# Designing a minibinder for TusC

How can a small protein cover a greasy surface while also satisfying the charges around it? The site on sulfurtransferase complex subunit TusC, from Alkalimarinus, mixes aromatic and aliphatic side chains with acidic and basic ones. Burying nonpolar groups is generally favorable, but polar groups that lose their water need new partners.

All structures and binding effects here come from computer models, not from experiments.

Target sequence: MREVSRKKIVVILSQSPYGGSLAREAIDYCLAAAAFEQDLQLIFTSDAVLQLLNDQQPQSIHQKNISKTLSALPIYGVDNFYVDQEALADLGLSEKDLCLPVSIVNANEMTELLANASHTLNF

Starting binder sequence: SNMTKEEKRAAFFELLTEYYIVKHNNDASDPATQARLREIKEQIEEVKEGHELMELIYDIIFN

In silico complex, binder last:
Amino acid sequence: MREVSRKKIVVILSQSPYGGSLAREAIDYCLAAAAFEQDLQLIFTSDAVLQLLNDQQPQSIHQKNISKTLSALPIYGVDNFYVDQEALADLGLSEKDLCLPVSIVNANEMTELLANASHTLNF
Amino acid sequence: SNMTKEEKRAAFFELLTEYYIVKHNNDASDPATQARLREIKEQIEEVKEGHELMELIYDIIFN
Repeated sequence: MREVSRKKIVVILSQSPYGGSLAREAIDYCLAAAAFEQDLQLIFTSDAVLQLLNDQQPQSIHQKNISKTLSALPIYGVDNFYVDQEALADLGLSEKDLCLPVSIVNANEMTELLANASHTLNF
Repeated sequence: SNMTKEEKRAAFFELLTEYYIVKHNNDASDPATQARLREIKEQIEEVKEGHELMELIYDIIFN
């Protein structure tokens, strides 16, 4: 049965939007996975939370492009966004600082998400 | 190729997923990792041929 192709995929993002191409690579993968109707769950950890900053925060043009692209993912059915509680706290941020709705998760909840995944990708 | 359209769609996505898993969950400087990435990319190139959506996604990701 072709339905087996819908897998639960966890994408862990850990990199700042200001260095390298990993944030863009993650977005490209998520768009491809959405085009193939996969069940995506995005977990933002460490400095990757900066990819989600809204327009009211000081940002580079590169970060603004990333956050706008991430804000568009729900249109394509990618709407499961999770943010590491400790990462938010370490950056001095709260949910109101972010460009889209997220679920804030602790270590136990993150472990549960990973345990339920068919695939886990790190960016 | 001798695969159905649906089989090619499934193969393309699984190969793409494997490519990123190998690339980012392993030591990218390891020659065995690099060889595996090249092999997967070649398999993706074969599967995508003649399929507009797959060729578009391939171009976005690799070009």

The 63-residue binder faces the site mainly with its first helix, supported by its third. Each candidate adds binder mutations to the current lead, the best design so far, and is compared with it.

## Candidate 1

Problem: In the first helix, Glu6 grazes target Arg2, Phe12 rests on target Phe36, and Thr17 hydrogen-bonds to target Tyr29 while touching His119 and Leu121. What follows from Glu6 to Ile, Phe12 to Leu and Thr17 to Tyr?

Solution: The candidate greatly underperforms in silico, with no reliable binding geometry. Tyrosine may crowd the space threonine fits, and leucine may cover Phe36 less well.

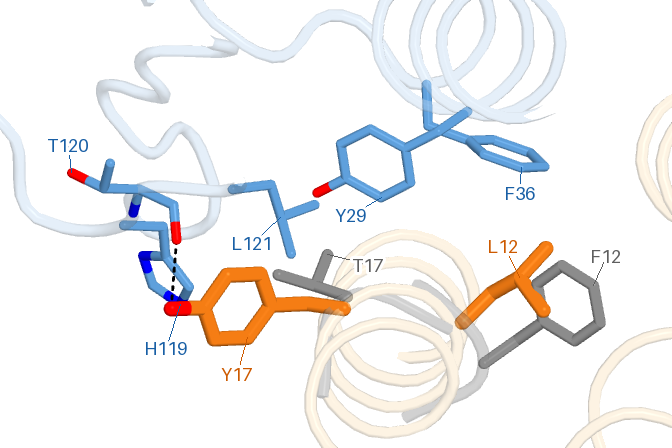
Thr17 to Tyr and Phe12 to Leu near target Tyr29, Phe36 and Leu121, with old side chains gray, new ones orange and target residues blue. Dashes in these pictures mark polar contacts in a single prediction; a bond that most other predictions lack is treated as absent in the text.

## Candidate 2

Problem: Arg9 lies against target Phe36, while Glu14 and Lys23 form salt bridges with target Lys7 and Glu25. How do Arg9 to Val, Glu14 to Ala and Lys23 to Leu fare?

Solution: They underperform by a wide margin in silico, leaving the binder's placement uncertain. Removing both ion pairs while shortening the side chain over Phe36 probably costs too much.

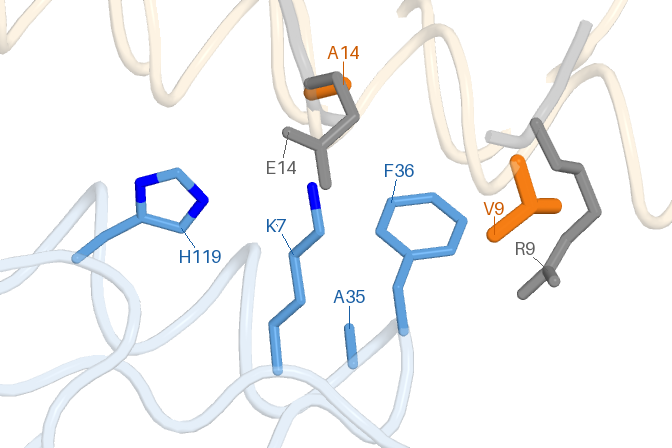
Arg9 to Val and Glu14 to Ala near target Lys7 and Phe36.

## Candidate 3

Problem: Neither Ala10 in the first helix nor Leu56 in the third steadily touches the target. What do Ala10 to Glu and Leu56 to Glu do?

Solution: This pair outperforms in silico and becomes the current lead. Glu10 forms a salt bridge with target Lys7, while Glu56 has no steady partner. The added ion pair is the likelier explanation, though neither mutation is tested alone.

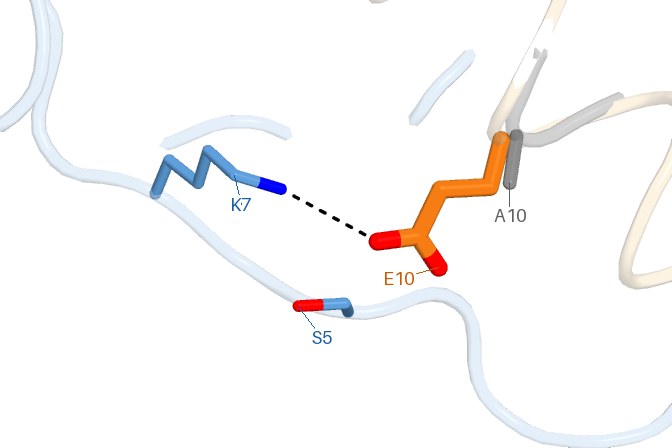
Ala10 to Glu beside target Ser5 and Lys7.

## Candidate 4

Problem: Glu6 and Asn25 only brush target Arg2 and Asn122, respectively. What happens with Glu6 to Leu and Asn25 to Leu?

Solution: In silico, the candidate underperforms. Leu6 settles against target Arg2 and Glu10 gains contact with target Val4, but Leu25 has no steady partner. Greasy side chains at these margins may remain too exposed to pay off.

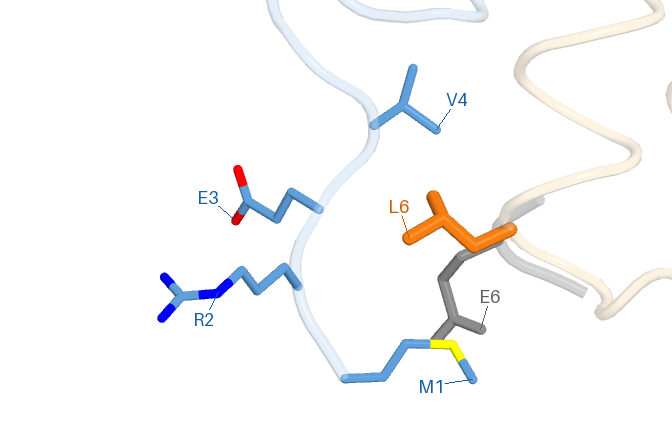
Glu6 to Leu near target Arg2 and Val4.

## Candidate 5

Problem: Phe12 touches target Phe36, Phe13 nestles among target Ile9, Tyr29, Ala33, Phe36 and Gln38, and Tyr20 lies on target Tyr29, Leu121 and Phe123. What comes of Phe12 to Trp, Phe13 to Tyr and Tyr20 to Lys?

Solution: The trio underperforms severely in silico, and no dependable complex emerges. Extra bulk, a buried hydroxyl or a charge replacing a ring could each disrupt this largely nonpolar surface.

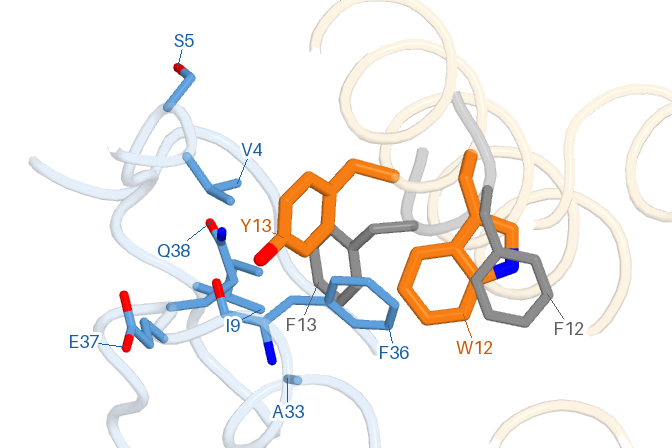
Phe13 to Tyr and Phe12 to Trp, overlaid on the earlier design's pose, near target Ile9, Ala33, Phe36 and Gln38.

## Candidate 6

Problem: Glu6 skims target Arg2. In the third helix, Ile57 covers target Ala32 and Phe36, and Ile60 skims target Asp28. How do Glu6 to Gln, Ile57 to Tyr and Ile60 to His compare?

Solution: They underperform the current lead in silico. Gln6 brushes target Val4 and His60 hydrogen-bonds to Asp28, but Tyr57 keeps only Ala32, and the Glu10 bridge to target Lys7 disappears. These losses apparently outweigh the new bond.

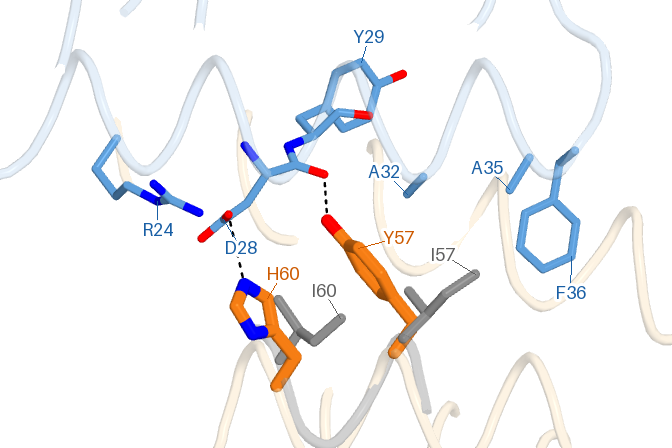
Ile57 to Tyr and Ile60 to His near target Asp28, Ala32 and Phe36.

## Candidate 7

Problem: Arg9 leans on target Phe36, and His24 hydrogen-bonds to target Glu25 and touches Phe123. What results from Arg9 to Ile and His24 to Tyr?

Solution: The result underperforms heavily in silico and cannot be placed with confidence. Branched isoleucine may lack arginine's reach over Phe36, or tyrosine's larger ring may fit poorly at position 24.

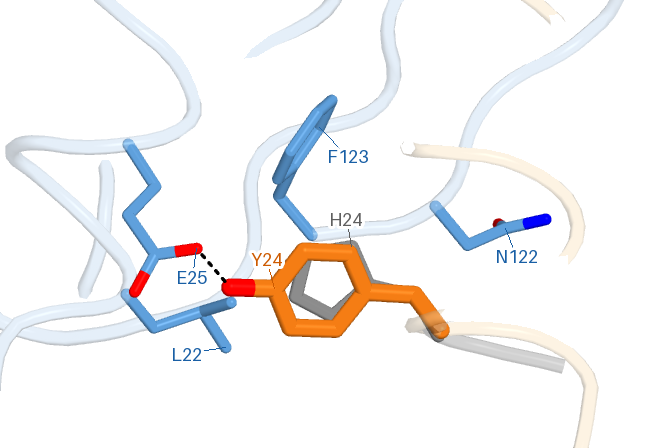
His24 to Tyr near target Leu22, Glu25 and Phe123.

## Candidate 8

Problem: Glu10 pairs with target Lys7, while Glu6 and Asn25 lightly touch target Arg2 and Asn122. What is the effect of Glu6 to Ala, Glu10 to Asp and Asn25 to Asp?

Solution: This combination underperforms in silico. Ala6 and Asp25 only graze target Glu3 and Asn122. Asp10 hydrogen-bonds to the backbone of target Ser5 and loses Lys7, suggesting that aspartate, one carbon shorter, has the charge but not the reach.

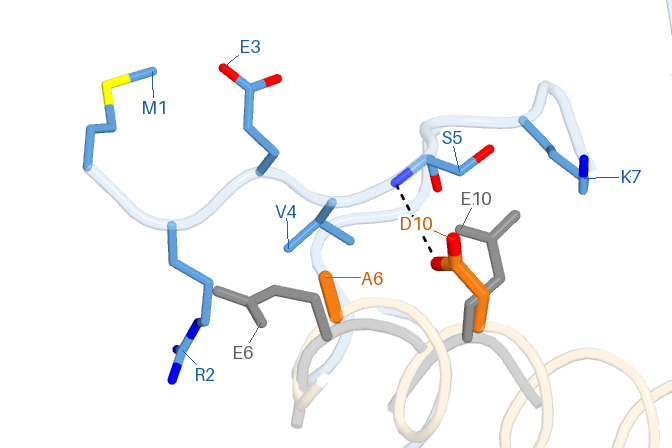
Glu10 to Asp and Glu6 to Ala near target Glu3, Ser5 and Lys7.

## Candidate 9

Problem: Phe13 fills the hollow between target Ile9, Tyr29, Ala33, Phe36 and Gln38. Glu14 pairs with target Lys7 and hydrogen-bonds to His119. How do Phe13 to Asp and Glu14 to Leu perform?

Solution: They underperform drastically in silico, without a trustworthy pose. The likely trouble is mismatched chemistry: an acid faces nonpolar residues, and a hydrocarbon faces a charge.

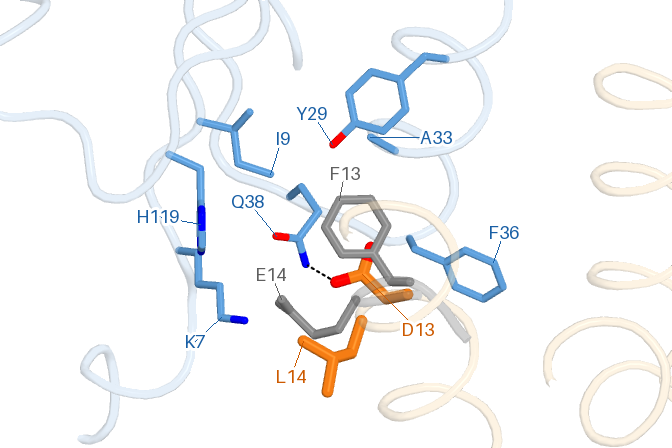
Phe13 to Asp and Glu14 to Leu near target Lys7, Tyr29, Phe36 and His119.

## Candidate 10

Problem: Glu10 bridges to target Lys7, and Thr17 hydrogen-bonds to target Tyr29 and touches His119. What do Glu10 to Met and Thr17 to Glu bring?

Solution: In silico, this candidate underperforms badly, and its docking is uncertain. Methionine cannot form the salt bridge, and Glu17 would probably push a charge into a tight spot.

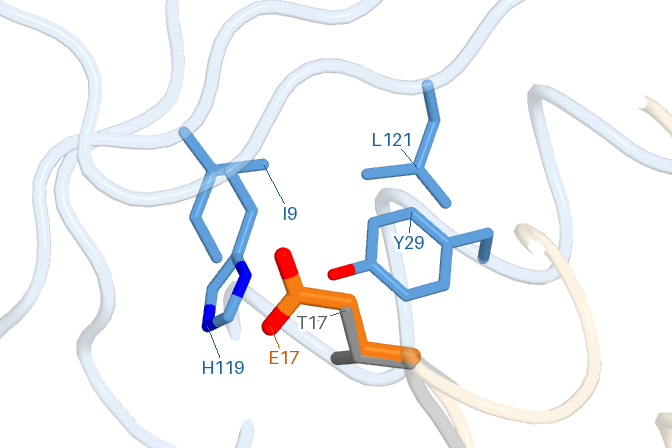
Thr17 to Glu, overlaid on the earlier design's pose, near target Tyr29, His119 and Leu121.

## Candidate 11

Problem: Phe13 occupies its hollow on the target, Val22 makes no steady contact, and His24 meets target Glu25 and Phe123. What follows from Phe13 to Leu, Val22 to Ile and His24 to Arg?

Solution: The set underperforms in silico. Leu13 retains only target Ala33 and Gln38, and Ile22 stays unengaged. Arg24 trades Glu25 for target Leu22 and a hydrogen bond to the Asn122 backbone, keeping Phe123. The Glu10 bridge to target Lys7 and the Glu14 bond to target His119 vanish. An underfilled hollow is a plausible cause.

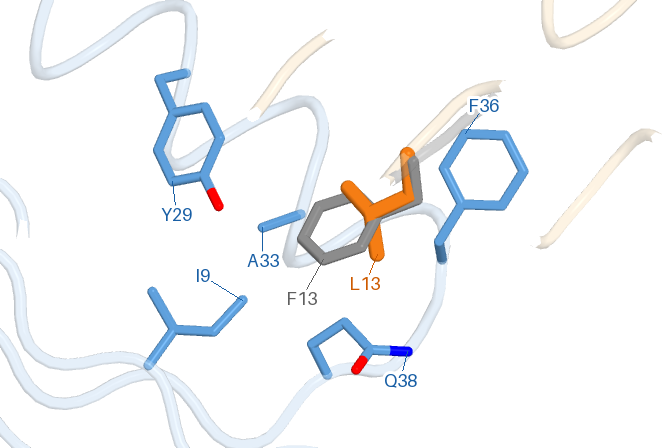
Phe13 to Leu among target Ile9, Tyr29, Ala33, Phe36 and Gln38.

## Candidate 12

Problem: Tyr20 covers target Tyr29, Leu121 and Phe123, and His24 bonds to target Glu25 and touches Phe123. How do Tyr20 to Phe and His24 to Arg fare?

Solution: Together they outperform in silico and become the current lead. Phe20 keeps the same partners, so the hydroxyl seems dispensable. Arg24 again reaches target Leu22, Phe123 and the Asn122 backbone. Either mutation could help, and the result casts more suspicion on Leu13 in candidate 11.

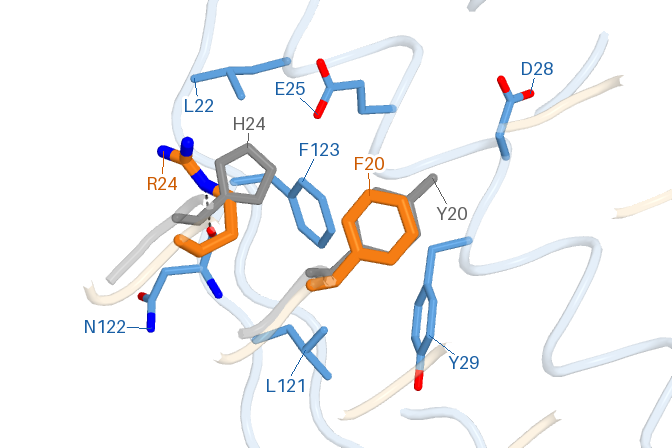
Tyr20 to Phe and His24 to Arg near target Leu22, Tyr29, Asn122 and Phe123.

## Candidate 13

Problem: Glu10 and Glu14 both pair with target Lys7, and Glu10 also hydrogen-bonds to target Ser5. What happens with Glu10 to Ala and Glu14 to Gln?

Solution: The candidate underperforms sharply in silico, with no credible pose. Neither position now offers Lys7 a negative charge. The starting design docks with Ala10, which hints that the charge on Glu14 matters.

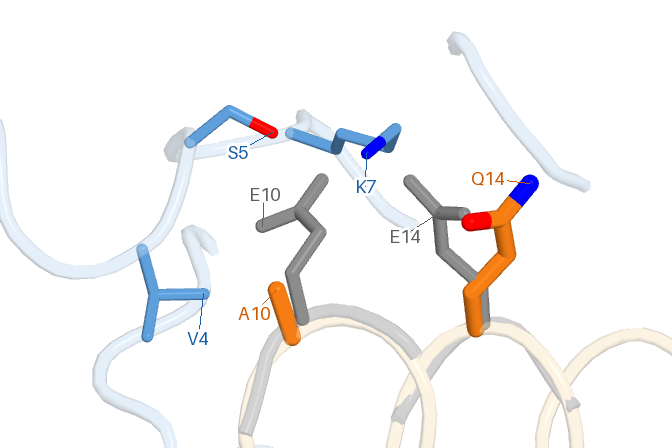
Glu10 to Ala and Glu14 to Gln, overlaid on the earlier design's pose, near target Ser5 and Lys7.

## Candidate 14

Problem: Arg24 touches target Leu22 and Phe123 and bonds to the Asn122 backbone, while Ser29, in a loop, has no steady contact. What comes of Arg24 to Met and Ser29 to Asp?

Solution: The pair roughly ties in silico, so the current lead stays. Met24 lies against the same target residues without the hydrogen bond, Asp29 remains unengaged, and Thr17 regains target Leu121. Nonpolar contact may compensate for the lost bond.

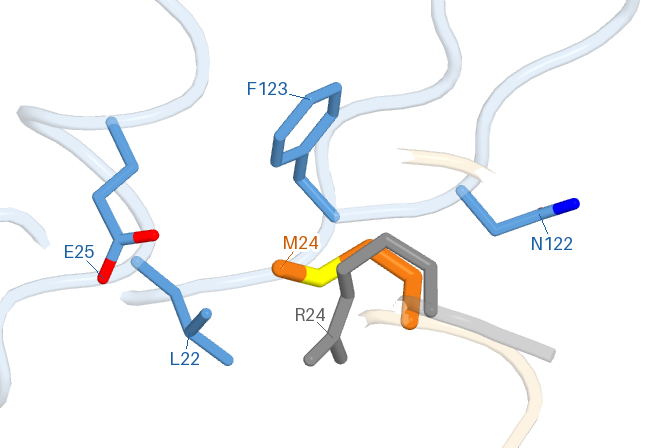
Arg24 to Met near target Leu22, Asn122 and Phe123.

## Candidate 15

Problem: Glu10 engages target Ser5 and Lys7, and Phe13 sits in the hollow beside target Phe36. What results from Glu10 to Leu and Phe13 to Gln?

Solution: This version greatly underperforms in silico, and the model finds no convincing placement. Leucine cannot make glutamate's polar bonds, and glutamine is probably a poor substitute for a buried ring.

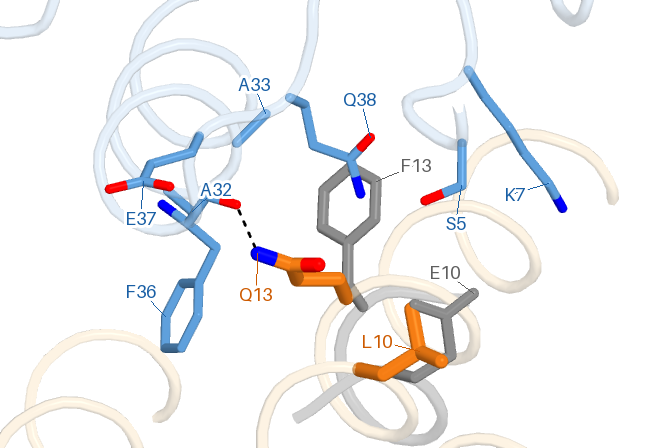
Phe13 to Gln and Glu10 to Leu near target Ser5, Lys7, Ala33 and Phe36.

## Candidate 16

Problem: Asn25, Ser29 and the third helix's Leu53 all lack steady target contacts here. What is the effect of Asn25 to Asp, Ser29 to Asp and Leu53 to Lys?

Solution: They underperform by a large margin in silico, and the complex becomes uncertain. The contacts do not explain this, especially as each aspartate appears in an earlier candidate that docks.

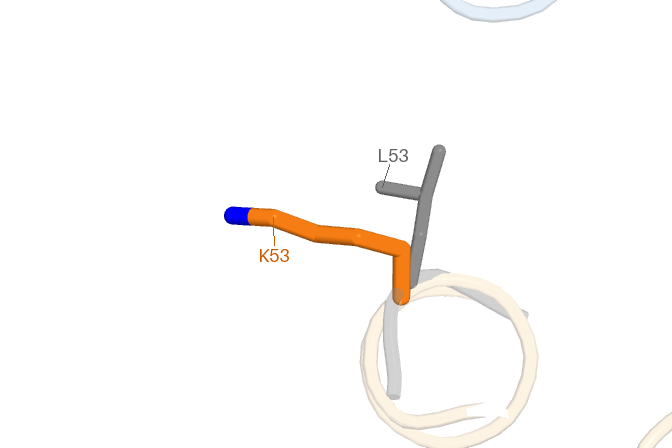
Leu53 to Lys, overlaid on the earlier design's pose, with no target residue close enough to draw.

## Candidate 17

Problem: Phe13 contacts target Ile9, Tyr29, Ala33, Phe36 and Gln38, and Lys23 pairs with target Glu25. How do Phe13 to Trp and Lys23 to Arg compare?

Solution: In silico, they underperform severely, yielding no reliable pose. Arginine preserves the positive charge, so an oversized Trp13 is the stronger suspect.

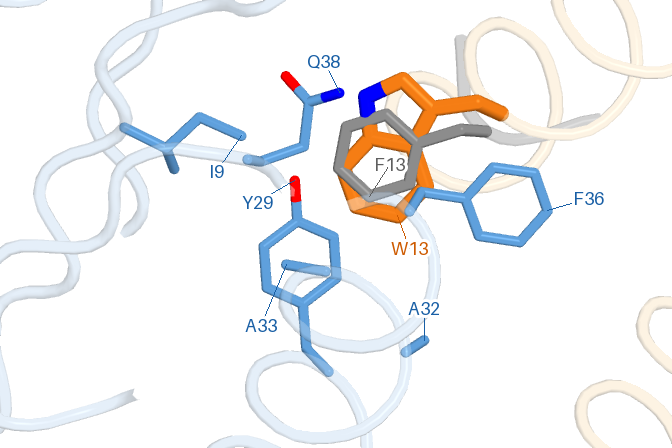
Phe13 to Trp among target Ile9, Tyr29, Ala33, Phe36 and Gln38.

## Candidate 18

Problem: Arg24 meets target Leu22, Asn122 and Phe123. Glu39 in the second helix and Asp59 in the third have no steady target partners. What do Arg24 to Met, Glu39 to Arg and Asp59 to Asn do?

Solution: This candidate outperforms in silico and becomes the current lead. Met24 rests on the same target residues, while Arg39 and Asn59 stay unengaged. Since Met24 with Asp29 only tied, the shift in surface charge may contribute, but the contacts do not settle it.

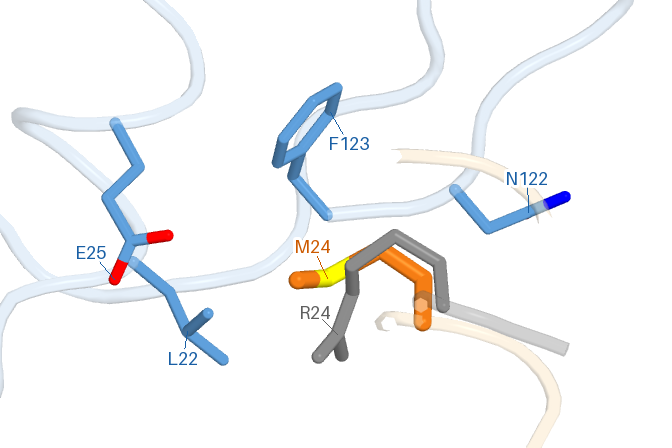
Arg24 to Met beside target Leu22, Glu25, Asn122 and Phe123.

## Candidate 19

Problem: Lys23 pairs with target Glu25, and Leu53 now grazes target Ala35. What follows from Lys23 to Arg and Leu53 to Lys?

Solution: The pair underperforms in silico. Arg23 keeps the salt bridge, and Lys53 touches Ala35 and hydrogen-bonds to its backbone, so the contacts offer no explanation. Both candidates carrying Lys53 fall behind, perhaps because leucine helps stabilize the binder itself.

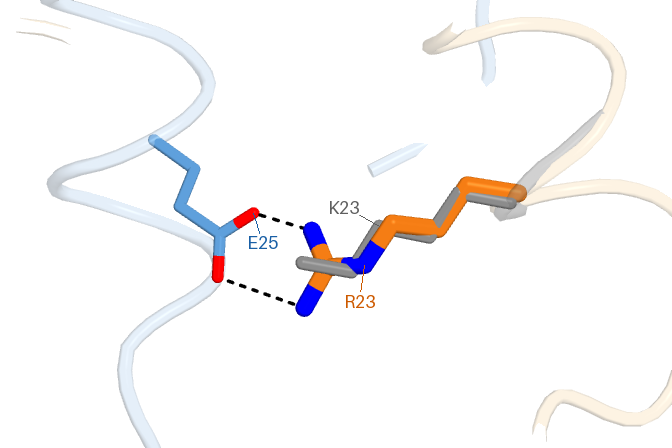
Lys23 to Arg beside target Glu25.

## The final design

Candidate 18 is the best overall. It far outperforms the starting design in silico, with a confidently predicted interface. It carries Ala10 to Glu, Tyr20 to Phe, His24 to Met, Glu39 to Arg, Leu56 to Glu and Asp59 to Asn.

Final binder sequence: SNMTKEEKREAFFELLTEYFIVKMNNDASDPATQARLRRIKEQIEEVKEGHELMEEIYNIIFN

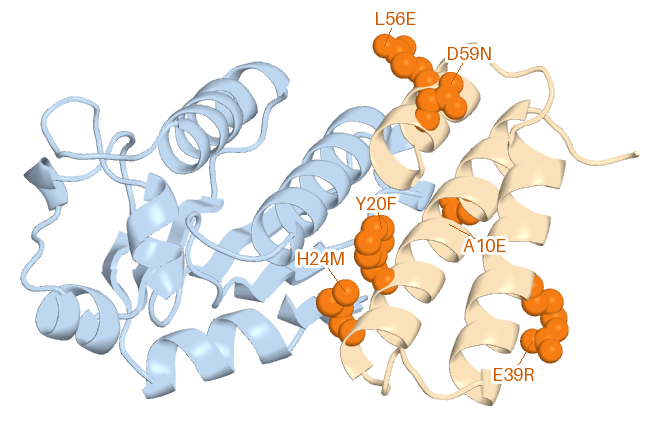
The final complex, with the target pale blue, the binder pale orange and side chains that differ from the start as orange spheres.

## What this target wants

Because mutations come in groups, individual preferences are inferences. The predictions favor a nonpolar center built around binder Phe13, with Arg9, Phe12 and Ile57 covering target Phe36. They favor small, hydroxyl-bearing Thr17 against target Tyr29, Phe20 over target Tyr29 and Phe123, and Ile21 on target Leu121. At binder position 24, a long, flexible methionine or arginine suits target Leu22, Asn122 and Phe123.

At the edges, the predictions favor matched charges with enough reach: binder Glu10 and Glu14 for target Lys7, and binder Lys23 for target Glu25.

They disfavor replacing binder Phe13 with anything tried, whether smaller, larger or more polar. They also argue against neutralizing Glu14, shortening Glu10, enlarging Thr17 or Ile57, and putting branched side chains at position 9 or lysine at 53 of the binder.